The target was an HTH araC/xylS-type domain-containing protein from Gammaproteobacteria: MNQYDTILALLGWIESNLTKRLTIERVSDKSGYTKFHLQRMFKSVTGRSICAYIRGRQLSMAAMELRMTKRPIIDIAAAWHFDSQQSFTRAFKKQFGYTPARYRKSDDWELEGMEIPLYLVSVDVAACISK

The starting binder was a nanobody, numbered sequentially along its chain: QVQLQESGGGLVQAGGSLRLSCAASGSTSNALFRGWYRQAPGKEREFVAAIFSNAYLLYADSVKGRFTISRDNAKNTVYLQMNSLKPEDTAVYYCAVPLVGDSLTEYWGQGTQVTVSS

Folding the sequences together gives this model.
Amino acid sequence: MNQYDTILALLGWIESNLTKRLTIERVSDKSGYTKFHLQRMFKSVTGRSICAYIRGRQLSMAAMELRMTKRPIIDIAAAWHFDSQQSFTRAFKKQFGYTPARYRKSDDWELEGMEIPLYLVSVDVAACISK
Amino acid sequence: QVQLQESGGGLVQAGGSLRLSCAASGSTSNALFRGWYRQAPGKEREFVAAIFSNAYLLYADSVKGRFTISRDNAKNTVYLQMNSLKPEDTAVYYCAVPLVGDSLTEYWGQGTQVTVSS
């Protein structure tokens, strides 16, 4: 399996397991590569570290949940494995520019900060690499 | 571009069941999620349920445990199984799909009426 196919398979697995506590150890174990080799491959193909990608995707799912439900913010933070509502709020604000509470009250869909699954965006990341 | 067509609405007694369908014409492979919303007379449109591209399911608290969202990719169709219906569930039900492209574009169906009599 080439580097591109490995990362595509990993992106699919990450997406199916976003609700789980995904550490670099767990991702490395699933992939069968060492942490160092996997992180280099992932960054080479995607331009991002694995941990940054996973966290960005988890925060994006939380953002959609904030808009779609009235679920308490502390429960959403716990569902996405933040140690506290405070740590969730800091990470969320860093990515979206707003606190979770303010983001929830927004009237419009805001795409700023939203990180979409790489396999949905296009195969152009793959095309760039497959050459 | 996608067109959405809901079906399966109707009149049902409290405690009864209905299954709504949302067939899509056109590709939905780039959908963030497929979802159901509802709007009762005099109320704001509210979220009901969504199924995400990664199969993650999300339900409004008011329907959790009674409603089930599912999909059939071969038919490009999303379903809402509604059990234990209450008069409070009376609304026009809409399906929606936000498609990823150059921007996020949200497509809506025409809606189907669900009426739950006491």

All structures and binding effects described here were predicted by computation, not measured.

With tyrosine in place of Ala31, in CDR1, the binder was predicted to engage the target about as strongly as the starting design, which remained the running best. Both side chains only grazed the target's Leu120, so the added ring apparently found nothing to grip.

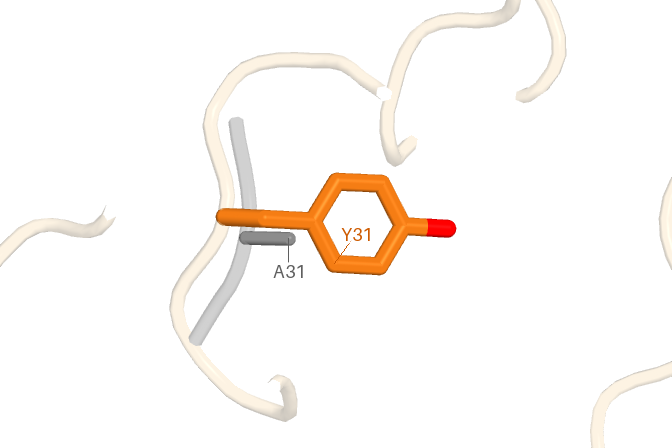
Tyrosine (orange) in place of Ala31 (gray), with no target residue (blue in these close-ups) near enough to be drawn. Each close-up shows one of several predicted models, with close polar atoms joined by dashes; the text follows the consensus of the predictions, so the two can differ.

For arginine in place of Phe33, also in CDR1, predicted affinity was far lower than the running best's. The phenylalanine had rested against the target's Met64, Met68 and Trp109, whereas this candidate could not be placed reliably. A charged group probably suited that greasy patch poorly.

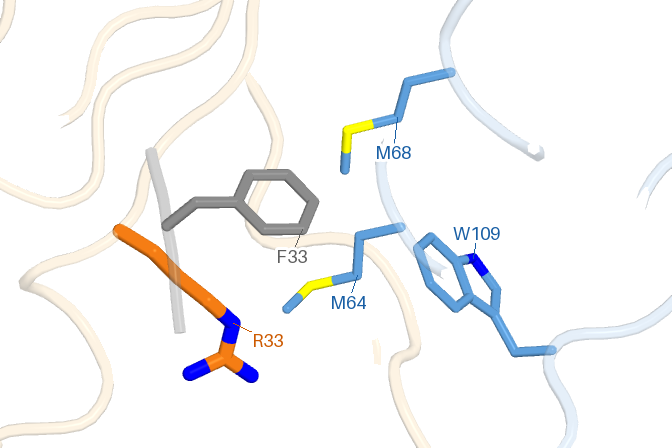
Arginine in place of Phe33, overlaid on the earlier pose beside target Met64, Met68 and Trp109.

Leucine in place of Phe33 gave a binder predicted to be severely impaired. No dependable binding arrangement emerged, although leucine is hydrophobic too. This suggested that the target's methionines and tryptophan called for the size and flat face of an aromatic ring.

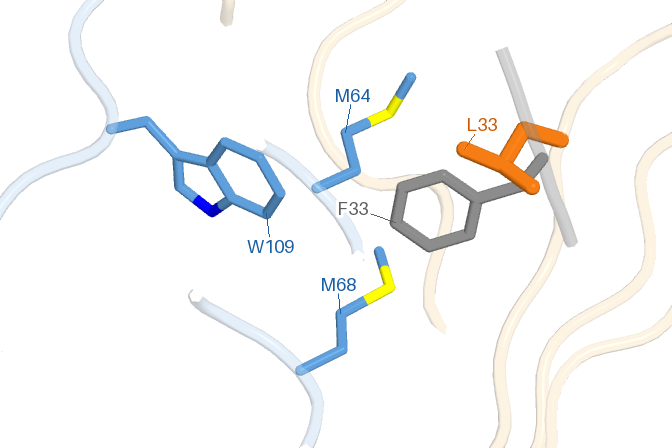
Leucine in place of Phe33, overlaid on the earlier pose beside target Met64, Met68 and Trp109.

With leucine in place of Asn54, in CDR2, the binder was expected to engage less strongly than the running best. Asparagine had lain against the target's Glu15, hydrogen bonding to its side chain and backbone. Leucine's side chain cannot form such bonds; it made no lasting contact, and the binder sat differently on the target.

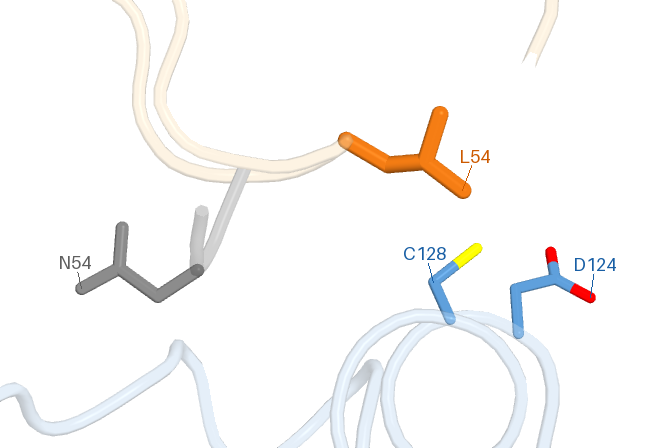
Leucine in place of Asn54, with the old binder overlaid on the new pose, near target Asp124 and Cys128.

For phenylalanine in place of Tyr56, in CDR2, computed affinity was lower. Tyrosine had touched the target's Thr19, Met61 and Trp80, but phenylalanine kept only Met61. The missing hydroxyl may have helped seat the ring.

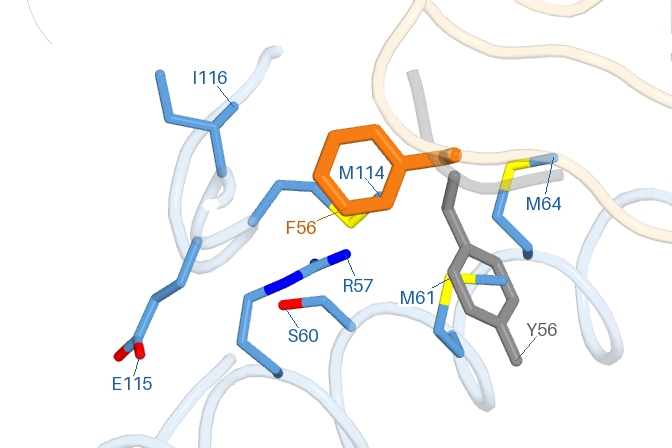
Phenylalanine in place of Tyr56, with the old binder overlaid on the new pose, near target Arg57, Ser60, Met61, Met64, Met114, Glu115 and Ile116.

Glutamine in place of Asn54 left the binder badly impaired in the prediction, without a trustworthy placement. Glutamine carries the same amide one carbon farther out, so the hydrogen bonds to the target's Glu15 seemed to depend on reach as well as polarity.

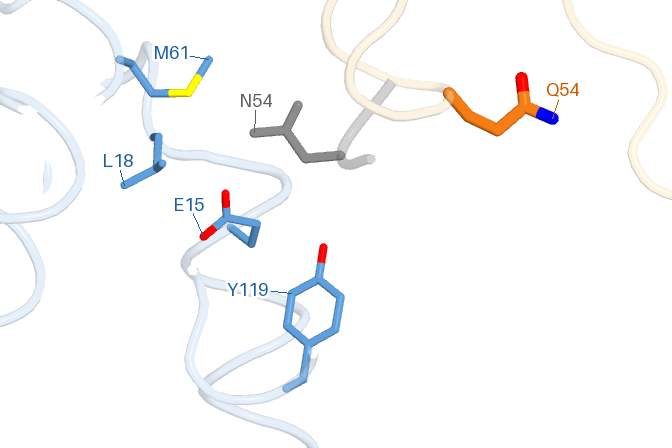
Glutamine in place of Asn54, overlaid on the earlier pose beside target Glu15, Leu18, Met61 and Tyr119.

With isoleucine in place of Phe52, in CDR2, the modelled binder engaged far less strongly. The ring had nestled among the target's Met61, Met64 and Met68, and without it no convincing complex formed. Methionine packs well against aromatic faces, which a smaller, branched side chain probably could not imitate.

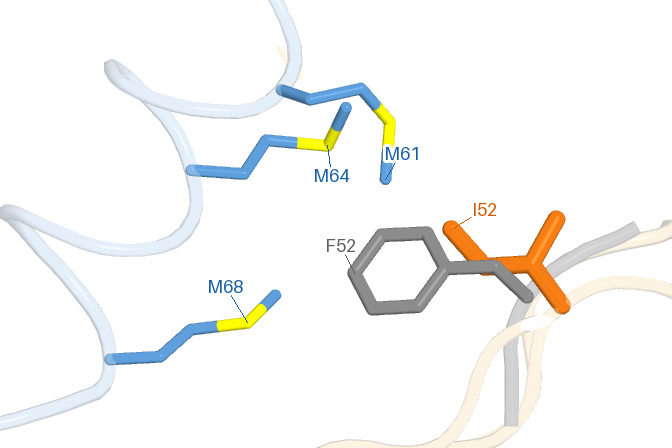
Isoleucine in place of Phe52, overlaid on the earlier pose beside target Met61, Met64 and Met68.

For lysine in place of Glu106, in CDR3, predicted affinity was higher, and this candidate became the running best. Glutamate had only brushed the target's Trp109, while lysine lay against it. Elsewhere, binder Tyr56 gained a hydrogen bond to target Glu65, and binder Leu58 lost contact with target Thr69. The benefit could have come from the new packing or from removing a negative charge near the target's Glu110.

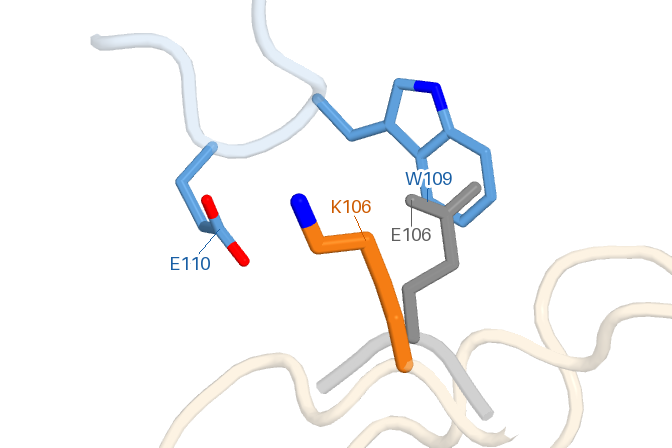
Lysine in place of Glu106, beside target Trp109 and Glu110.

Isoleucine in place of Phe33 yielded a binder predicted to be much weaker than the new running best, in which the ring met the target's Met68 and Trp109. The candidate's placement was uncertain. As with leucine, hydrophobicity alone appeared insufficient.

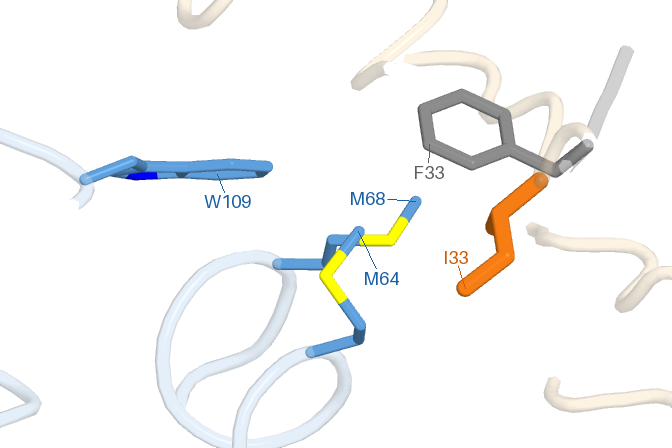
Isoleucine in place of Phe33, beside target Met64, Met68 and Trp109.

With aspartate in place of Ser29, in CDR1, the binder was expected to engage about as strongly as the running best, and the change was not kept. Either residue merely skimmed the target's Leu120. Binder Phe33 regained contact with target Met64, to no evident benefit.

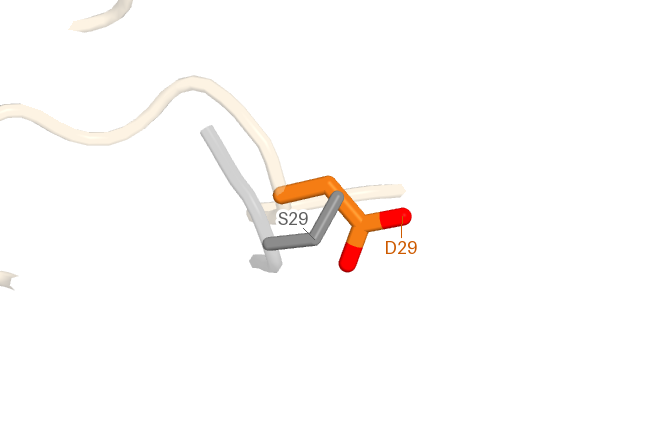
Aspartate in place of Ser29, with no target residue near enough to be drawn.

For leucine in place of Asn30, in CDR1, computed affinity was far lower, and no reliable complex emerged. Asparagine had hardly reached the target's Leu120, so its contacts did not explain the loss. It may have supported the loop's shape.

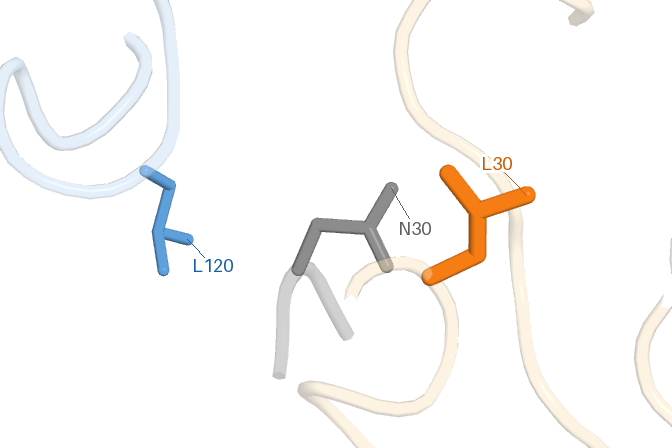
Leucine in place of Asn30, overlaid on the earlier pose beside target Leu120.

Phenylalanine in place of Leu58, in CDR2, was predicted to impair the binder. The ring kept leucine's contacts with target Glu65 and Met68 and added Met61 and Met64, while binder Phe33 and Ala50 gained methionine contacts too. However, hydrogen bonds disappeared from binder Asn54 to the target's Glu15 backbone and from binder Tyr56 to target Glu65. The extra bulk may have disturbed more than it contributed.

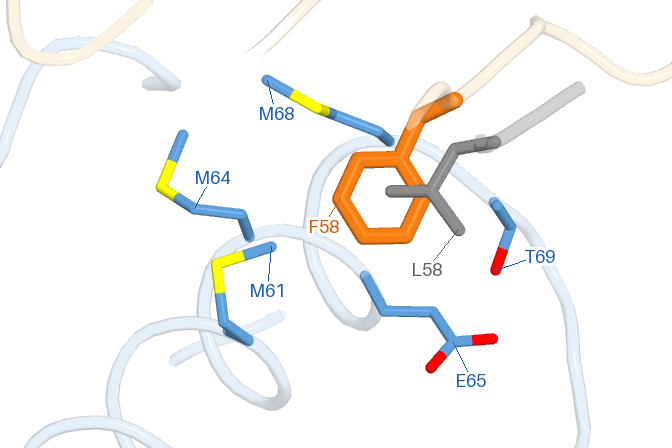
Phenylalanine in place of Leu58, beside target Met61, Met64, Glu65, Met68 and Thr69.

With leucine in place of Pro98, in CDR3, the binder was predicted to engage far more strongly, and it became the running best. Proline had made no consistent contact, whereas leucine pressed against the target's Trp109. Binder Leu32 also gained contact with target Ile116, and binder Phe47 and Leu58 with target Thr69, though binder Tyr56 lost its hydrogen bond to target Glu65. Leucine plausibly filled a modest hydrophobic space, and removing the rigid proline may have let the loop settle.

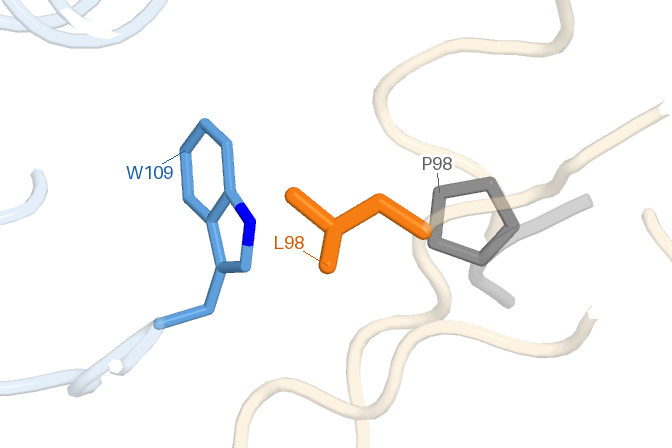
Leucine in place of Pro98, beside target Trp109.

For tryptophan in place of Leu98, modelled affinity was far lower. The larger side chain still met target Trp109 and also reached Met64. Yet binder Leu32 parted from target Ile116, binder Leu104 parted from target Trp109, and binder Asp61 lost its salt bridge with target Arg71. Tryptophan probably overfilled the space that suited leucine.

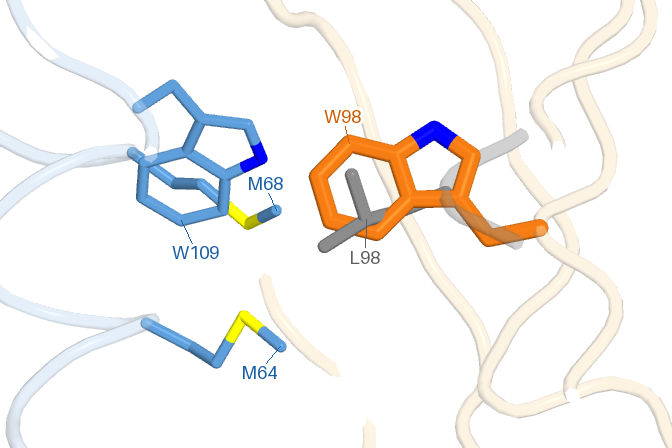
Tryptophan in place of Leu98, beside target Met64, Met68 and Trp109.

Glutamine in place of Tyr59, in CDR2, gave a roughly equivalent binder by prediction and was not carried forward. Tyrosine's backbone had hydrogen bonded to the target's Arg71, while glutamine held no persistent contact. That bond appeared dispensable.

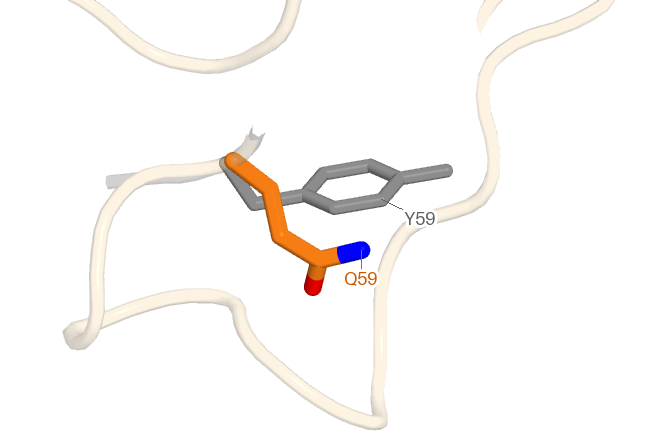
Glutamine in place of Tyr59, with no target residue near enough to be drawn.

With isoleucine in place of Thr105, in CDR3, the binder was computed to engage about as strongly as the running best, which stayed unchanged. Neither residue kept in touch with the target, so the added hydrophobic surface presumably went unused.

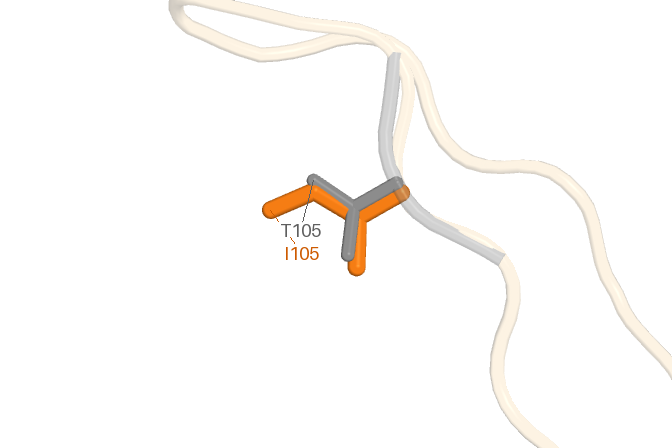
Isoleucine in place of Thr105, with no target residue near enough to be drawn.

For alanine in place of Lys106, predicted affinity was similar, and lysine was retained. Alanine gave up the contact with target Trp109, and binder Asn54 lost its bond to the target's Glu15 backbone. The earlier gain at position 106 may therefore have owed more to removing glutamate than to adding lysine, although binder Leu98 could since have made lysine's packing redundant.

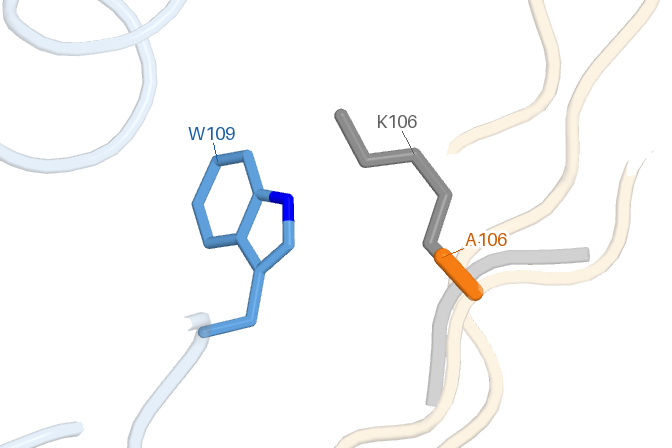
Alanine in place of Lys106, beside target Trp109.

The best design overall carried lysine in place of Glu106 and leucine in place of Pro98. It was predicted to bind far better than the starting design, through a confidently modelled interface.

Its sequence was: QVQLQESGGGLVQAGGSLRLSCAASGSTSNALFRGWYRQAPGKEREFVAAIFSNAYLLYADSVKGRFTISRDNAKNTVYLQMNSLKPEDTAVYYCAVLLVGDSLTKYWGQGTQVTVSS

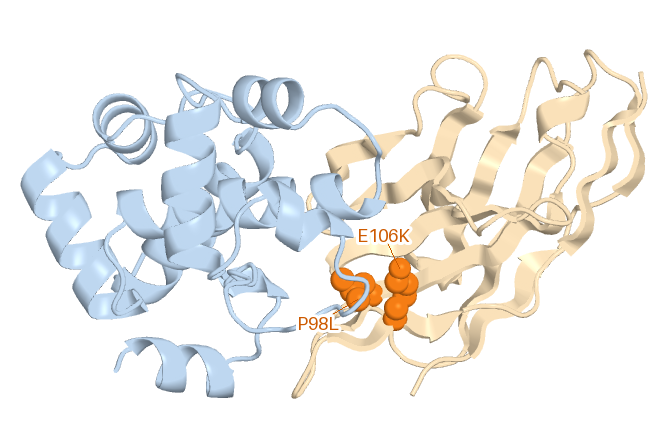
The whole final complex, with the target pale blue, the binder pale orange and the changed side chains, Leu98 and Lys106, as orange spheres.

Against this target, the predictions favored aromatic side chains over the helical patch of Met61, Met64 and Met68. The binder supplied Phe33, Phe52 and Tyr56, flanked by Phe47 and Leu58. They also favored a short amide at binder position 54, which in the final complex hydrogen bonded to target Glu15 while the residue's backbone bonded to target Tyr119. Beside the target's Trp109, they preferred a medium-sized hydrophobic residue at binder position 98, with lysine or alanine serving at 106. Binder Leu32, Val100 and Leu104 covered the neighboring target loop, and binder Asp61 paired with target Arg71, though these positions were never varied.

The predictions argued against replacing the binder's rings at 33 and 52 with nonaromatic side chains, removing the hydroxyl of Tyr56, lengthening Asn54, and putting leucine at 30 or 54. They also disfavored glutamate at 106 and bulky rings at 58 and 98, where extra local packing came with lost contacts elsewhere. The changes tried at binder positions 29, 31, 59 and 105 made little predicted difference.